Client: What is the target, and where does the binder sit on it?

Consultant: It is a GHMP kinase N-terminal domain-containing protein, possibly just one domain of it. The site is mostly helical, with some strand and loop, and mixes charged side chains with hydrophobic ones.

Client: These are the starting sequences.

Target: MVAHTEVKVPVRVDLAGGWTDVNPYCTDFGGEVVNFTINKYVTAKFEESGEIAYEFDIPINSGLGASGSLNVARITLLDGNDSLSPDEVAEAAYQAEVSSGNRCGRQDQWAAAYGGFNRFMFHGENVEITPFQPARSAIKWIKKHMIIAHTGISRKSGELQDGIWEKYESGDKEVIAGLHQIRHATRKIVDALQRDQRQLFVESFNEICSGVDMINPSINAPFTSVIGPLKENGSIMAWKALGAGAGGCAAVFCHPMSIKDVRKKLTESGWKLIDWDYDSTGIQRK

Binder, a 63-residue miniprotein: MKLEEKIADLAWDVFHEADHLPDEFTEEAEKIVEEIKEHPEEAEKNYKKLKKLYEKMKELRKQ

A model of the two together, with the target as the first chain:
């Protein structure tokens, strides 16, 4: 009899630094990511047949790392004596995702395996969790003013990713500069969160978004007709696509006076708001 | 500067101060913002309410 019959794993918001965790960039320059898990889960459980069934609070390919969470859940369920460390679970989940043909970084699997609000450094195939303590007030203003919303567009990102990395490997200056901009802005996000510098957070979050446009404007394109006017009028102070983009979810950071108006405008545009809070449980084993 | 812009600038600071205090301060700020939107003809009065809340919160944080 296995020790677990069910495992629940949270999904994550990649707040800053996504793309820099992916090879070959993280081998060449090192990557840095800040992410946090939310109270939306992927569940893996044994059926009577011995087969594993999966349940998703958020669809795969929504930009919340559900495929990484799925692999972490499966590996954890199969590790019936809890013998694997979080790093070992995350690496096995990453290898499973890569062997299925997905080009990805390691941030999703590490976020899912560790849970919580974390800062990860990436050096080739090595991942390091770095001590990181956001100010309590910063945790509050992210929760209070950040909306996560799904466009209703679902796109496979594989061909988009391959095109980006082909340009990178050929020495494309705009792609390289965009990745550097994302990495540098992520350090400013770390500083802003630790020192409660909300304006620096907004500026740096916008630098990440523009860095994404430098690597490929198709990543942001599905969001801009709705978000653009709201950013122009000051209702949205900063935003980014979550995960690989080109559909799925965005995180938008609102002016405090505008939160209700932004929620209304996004809903009227056919977007689905994610009712989220910070994850408080991490991996749950039953 | 237009009153609308003054209100937005003030609210930006008010909600940041409130995030260092118990949640009742955020709730009070939200209530004033809703009043501003529902009664734009009373915008100056409500700006003063928001400024009063801001000064109260700054004083509480000094202690």
């Amino acid at each position: 009899m296995v020790a677990h019959t069910e495992v629940k794993v949270p999904v994550r918001v990649d707040l800053a630094g996504g793309w820099t965790d992916v090879n070959p960039y993280c081998t060449d320059f090192g990557g840095e990511v800040v992410n946090f898990t939310i109270n939306k889960y992927v569940t893996a459980k044994f059926e009577e047949s011995g087969e594993i069934a999966y349940e998703f609070d958020i669809p795969i390919n929504s930009g919340l790392g559900a495929s990484g969470s799925l692999n972490v859940a499966r590996i954890t369920l199969l590790d019936g004596n809890d013998s694997l460390s979080p790093d070992e679970v995350a690496e096995a989940a990453y290898q499973a995702e890569v062997s299925s043909g997905n080009r990805c970084g390691r941030q999703d699997q590490w976020a899912a395996a560790y849970g919580g609000f974390n800062r990860f450094m990436f050096h080739g195939e090595n991942v390091e969790i770095t001590p990181f303590q956001p100010a309590r007030s910063a945790i509050k203003w992210i929760k209070k003013h950040m909306i996560i919303a799904h466009t209703g567009i679902s796109r496979k990102s594989g061909e988009l990713q391959d095109g980006i990395w082909e340009k990178y490997e050929s020495g494309d200056k705009e792609v390289i500069a965009g990745l550097h901009q994302i990495r540098h802005a992520t350090r400013k996000i770390v500083d802003a969160l630790q020192r409660d510098q909300r304006q620096l957070f907004v500026e740096s979050f916008n630098e990440i978004c523009s860095g994404v446009d430098m690597i490929n404007p198709s990543i942001n394109a599905p969001f801009t007709s709705v978000i653009g006017p709201l950013k122009e009028n000051g209702s949205i102070m900063a935003w980014k696509a979550l995960g690989a983009g080109a559909g799925g979810c965005a995180a938008v950071f609102c002016h405090p006076m505008s939160i209700k108006d932004v929620r209304k405008k996004l809903t009227e545009s056919g977007w689905k708001l994610i009712d989220w809070d910070y994850d408080s449980t991490g991996i749950q084993r039953k | 500067m237009k009153l609308e812009e003054k209100i937005a600038d003030l609210a930006w600071d008010v909600f940041h101060e409130a995030d260092h205090l118990p949640d009742e301060f955020t709730e009070e700020a939200e209530k004033i913002v809703e009043e501003i939107k529902e009664h734009p003809e009373e915008a100056e009065k409500n700006y003063k309410k928001l400024k009063k809340l801001y000064e109260k919160m700054k004083e509480l944080r000094k202690q």

Consultant: Every structure and binding effect here is a model's prediction, untested by experiment.

Client: In the binder's second helix, Val33 rests against the target's Met257. What happens to affinity with Val33→Asn?

Consultant: Predicted affinity holds steady, so the starting design stays. Asn33 still lies against Met257, which suggests this contact tolerates a polar side chain of similar size.

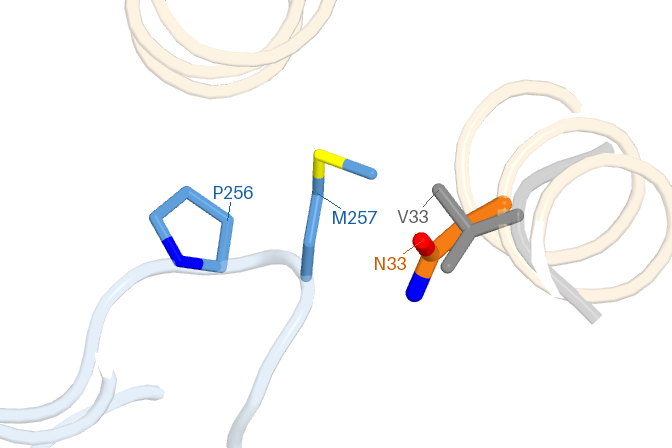
Val33→Asn beside the target's Pro256 and Met257, with the old side chain gray, the new one orange and target residues blue. Dashes in these pictures mark polar contacts in a single prediction; some don't hold up in repeat predictions, and the text doesn't count them.

Client: The binder's Trp12, in the first helix, contacts the target's Arg198, Val202, Met237, Phe253, His255 and Pro256, with hydrogen bonds to Arg198 and Gln199. How would binding shift with Trp12→Gly?

Consultant: It is predicted to weaken. Gly12 only grazes Pro256. Removing the large ring probably leaves a mostly hydrophobic patch uncovered, and glycine also tends to destabilize helices.

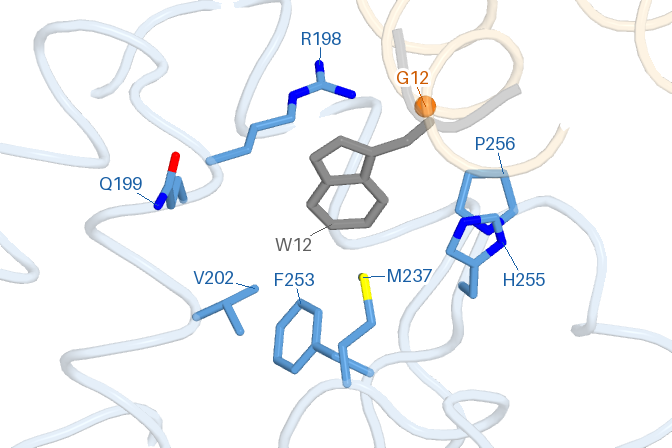
Trp12→Gly with the target's Arg198, Gln199, Val202, Met237, Phe253, His255 and Pro256.

Client: Next door, the binder's Ala11 touches the target's Met257. Tell me whether Ala11→Val improves affinity.

Consultant: No, predicted affinity drops sharply. Val11 touches the target's His255 and Pro256 as well as Met257, but more contact need not mean a better fit. The branched side chain may crowd a space suited to a methyl group.

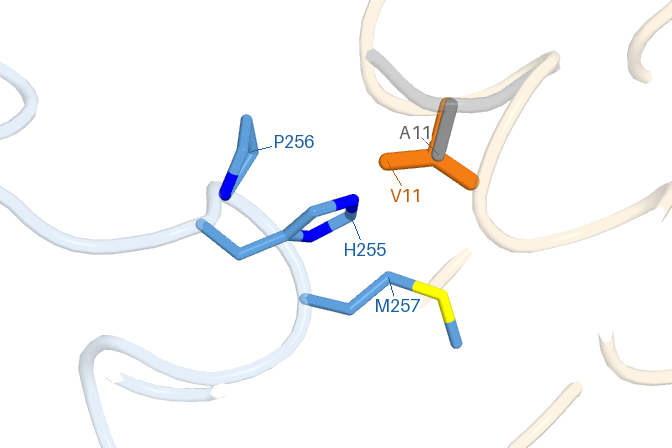
Ala11→Val with the target's His255, Pro256 and Met257.

Client: At the end of the binder's first helix, His20 hydrogen-bonds to the target's Ser137 and Asp196. What does His20→Asp do to affinity?

Consultant: Computed affinity falls steeply. The candidate has no reliable modelled placement, so its contacts are unknown. Plausibly, replacing a hydrogen-bond donor with a negative charge repels Asp196.

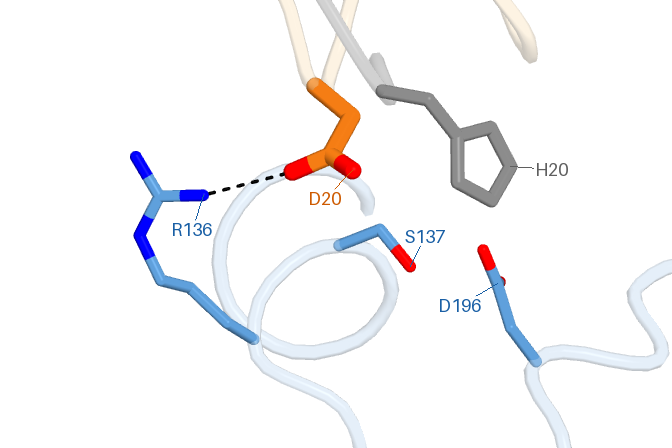
His20→Asp with the target's Arg136, Ser137 and Asp196.

Client: The binder's His16, a turn earlier, also hydrogen-bonds to Asp196 and lies against it and the target's Arg198. How would binding respond to His16→Ser?

Consultant: It is expected to weaken greatly. Here too, the binder's position is too uncertain to read contacts from. Serine may be too short to reach Asp196, and it has no ring to lay against Arg198.

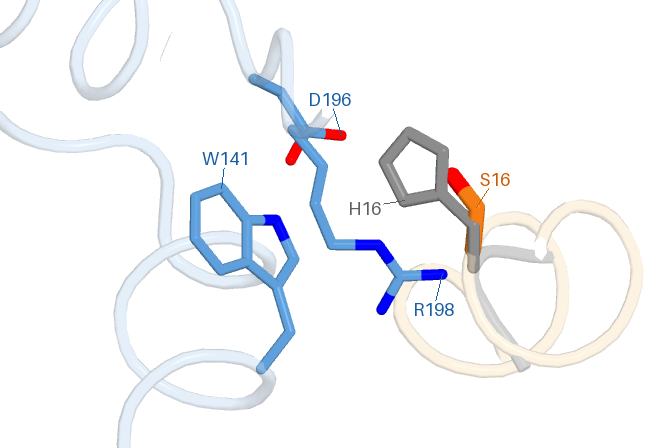
His16→Ser with the target's Trp141, Asp196 and Arg198.

Client: Asp13, in the same binder helix, only brushes the target's Arg198. Does Asp13→Leu improve affinity?

Consultant: No, predicted affinity is steady, and the substitution is not kept. Leu13 makes equally little contact with Arg198, so the position seems too peripheral for its charge to matter much.

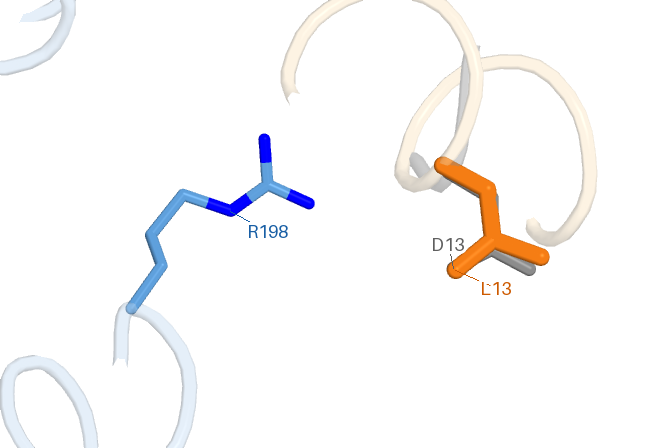
Asp13→Leu with the target's Arg198.

Client: In the binder's second helix, Thr26 sits against the target's Lys144 and hydrogen-bonds to it. What happens to affinity with Thr26→Leu?

Consultant: It falls a long way in the prediction. Leu26 still touches Lys144 but cannot hydrogen-bond to it. The lysine's charged tip may be left without a polar partner, though added bulk could also matter.

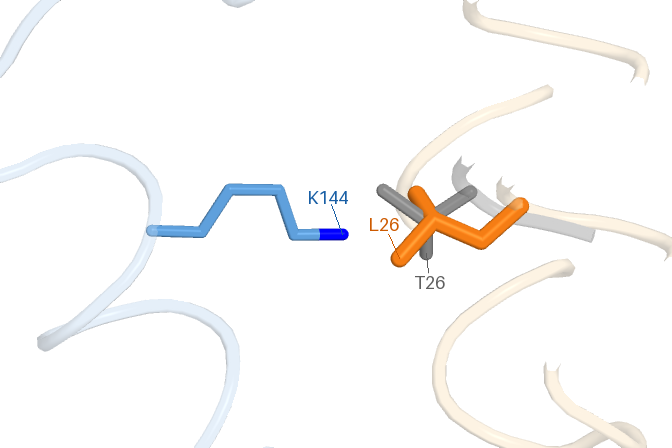
Thr26→Leu with the target's Lys144.

Client: Back to the binder's His16, which contacts the target's Asp196 and Arg198. How would binding shift with His16→Asp?

Consultant: It would weaken markedly, by prediction. Asp16 stays against Arg198 but loses Asp196, and the binder's Asp19 loses contact with the target's Lys140. Like charges may repel, but neutral serine also fares poorly, so the shared problem is probably losing histidine's reach and hydrogen bond.

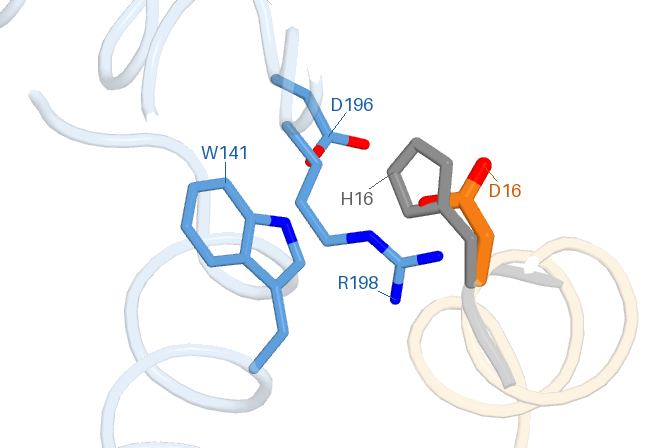
His16→Asp with the target's Trp141, Asp196 and Arg198.

Client: Consider the binder's Thr26 again, with its hydrogen bond to the target's Lys144. Tell me whether Thr26→Val improves affinity.

Consultant: No, modelled affinity drops heavily. Val26 hardly reaches Lys144. Valine is nearly threonine's shape, with a methyl in place of the hydroxyl, so the missing hydroxyl explains both substitutions here better than bulk does.

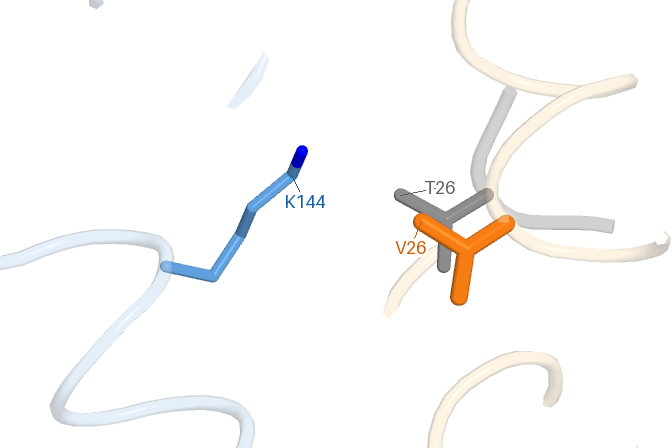
Thr26→Val with the target's Lys144.

Client: The binder's Asp19, late in the first helix, contacts the target's Ser137, Lys140 and Trp141 and forms a salt bridge with Lys144. What does Asp19→Tyr do to affinity?

Consultant: Predicted affinity barely moves, so the starting design remains the best design so far. Tyr19 touches all four and hydrogen-bonds to the target's His145, while the binder's Glu30 takes over the salt bridge to Lys144. However, the binder's Trp12 loses contact with Val202 and His255, and its His20 loses the bond to Ser137. Gains and losses may cancel.

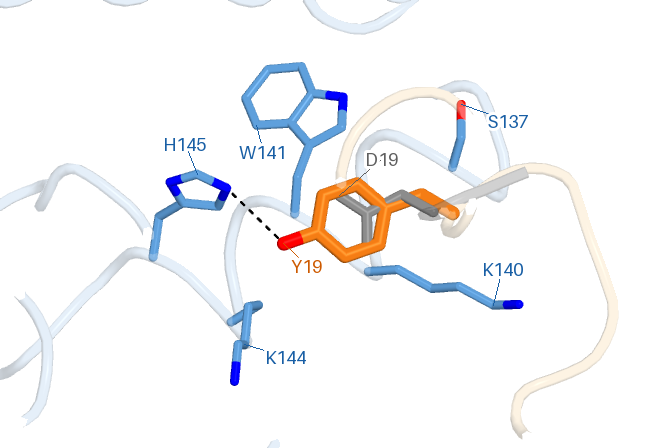
Asp19→Tyr with the target's Ser137, Lys140, Trp141, Lys144 and His145.

Client: How would binding shift if that same salt-bridging Asp19 underwent Asp19→Asn?

Consultant: It is expected to weaken. Asn19 keeps contact with the target's Ser137 and Lys140, adding a backbone hydrogen bond to the latter, but leaves Trp141 and holds Lys144 by only a hydrogen bond. The binder's Trp12 and His20 suffer the same losses as with tyrosine, this time with no replacement salt bridge, which may explain the difference.

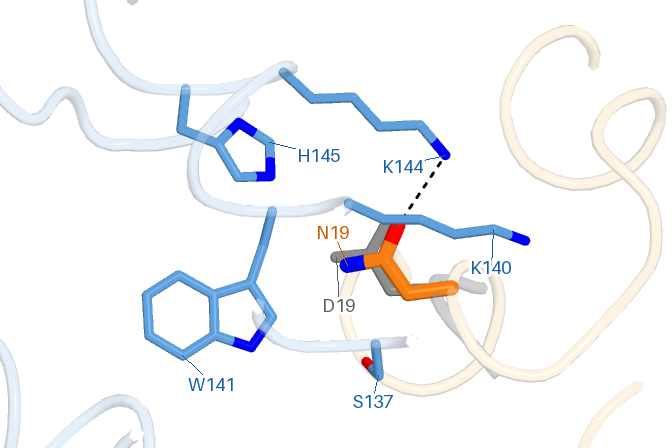
Asp19→Asn with the target's Ser137, Lys140, Trp141, Lys144 and His145.

Client: And does Asp19→Ser, at that same contact with the target's Lys144, improve affinity?

Consultant: Yes, predicted affinity improves, and this candidate becomes the best design so far. Ser19 touches only the target's Ser137 and Trp141. The binder's Phe15 and Glu30 now contact Lys144, with Glu30 forming a salt bridge. A small side chain seems to free the lysine for other partners without the losses seen with tyrosine and asparagine. The binder's Thr26 loses its hydrogen bond to Lys144, so that bond appears dispensable in this arrangement.

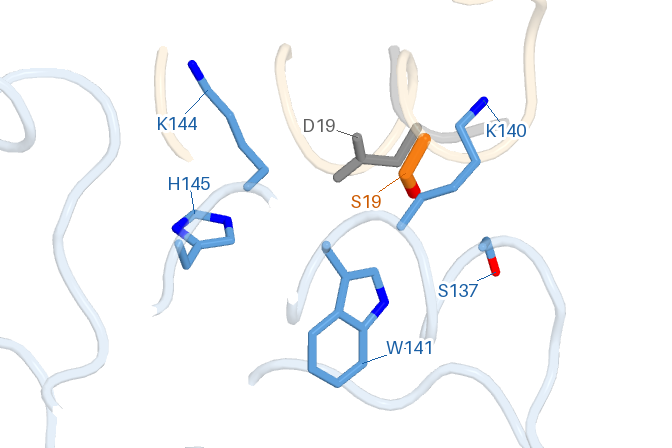
Asp19→Ser with the target's Ser137, Lys140, Trp141, Lys144 and His145.

Client: With Ser19 in place, Glu30 in the binder's second helix lies along the target's Lys144 and pairs with its charge. What happens to affinity with Glu30→Asp?

Consultant: Computed affinity rises, making this the best design so far. Asp30 keeps the salt bridge without lying along the lysine, and the binder's Trp12 picks up contact with the target's Phe253. A shorter, less flexible acid may hold the same charge pair at a lower cost in lost motion.

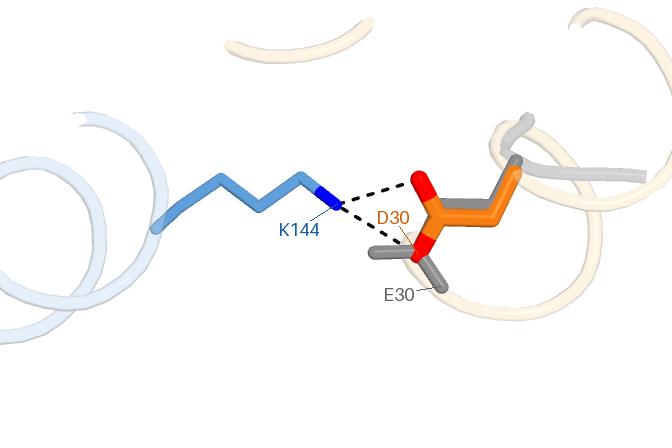
Glu30→Asp with the target's Lys144.

Client: Further along that helix, the binder's Lys37 touches the target's Met257, hydrogen-bonds to its backbone and forms a salt bridge with Asp261. How would binding shift with Lys37→Glu?

Consultant: It is predicted to stay about the same, so Lys37 is retained. Glu37 only skims the target's Met257 and Lys260. The binder's Glu34 also loses its salt bridge to Lys260, and its Thr26 loses contact with Lys144. The contacts do not explain why these losses cost so little.

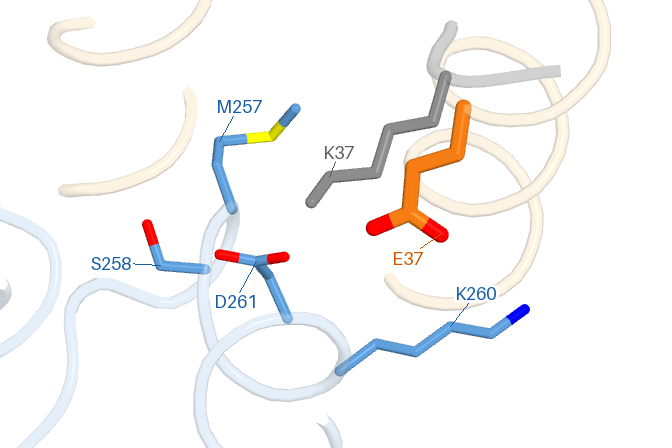
Lys37→Glu with the target's Met257, Ser258, Lys260 and Asp261.

Client: Which design is best overall?

Consultant: The one carrying Asp19→Ser and Glu30→Asp. It is predicted to bind far better than the starting design, with a confidently modelled interface.

Its sequence: MKLEEKIADLAWDVFHEASHLPDEFTEEADKIVEEIKEHPEEAEKNYKKLKKLYEKMKELRKQ

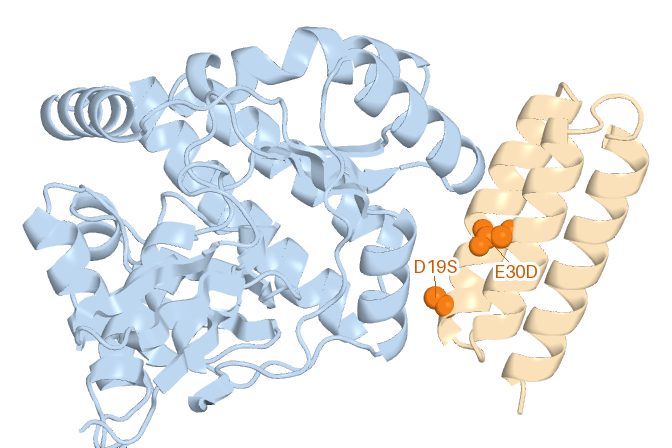
The final complex, with the target pale blue, the binder pale orange and the side chains that differ from the start as orange spheres.

Client: What does this target want from a binder?

Consultant: The predictions favor a large aromatic, Trp12, over the target's Arg198, Val202, Met237, Phe253 and Pro256, with a small Ala11 beside it against Met257. They favor the binder's His16 and His20 as hydrogen-bonding partners for the target's Asp196. Around the target's Lys144, they favor a small serine at binder position 19, threonine at 26 and a short acid at 30 to supply the salt bridge. Binder positions 13, 33 and 37 look more tolerant, though each is judged on a single substitution.

They argue against stripping the ring from position 12, adding branched bulk at 11, placing an acid at 16 or 20, or shortening 16 to serine. They also disfavor asparagine at 19 and, at least while Asp19 is present, a purely hydrophobic side chain at 26.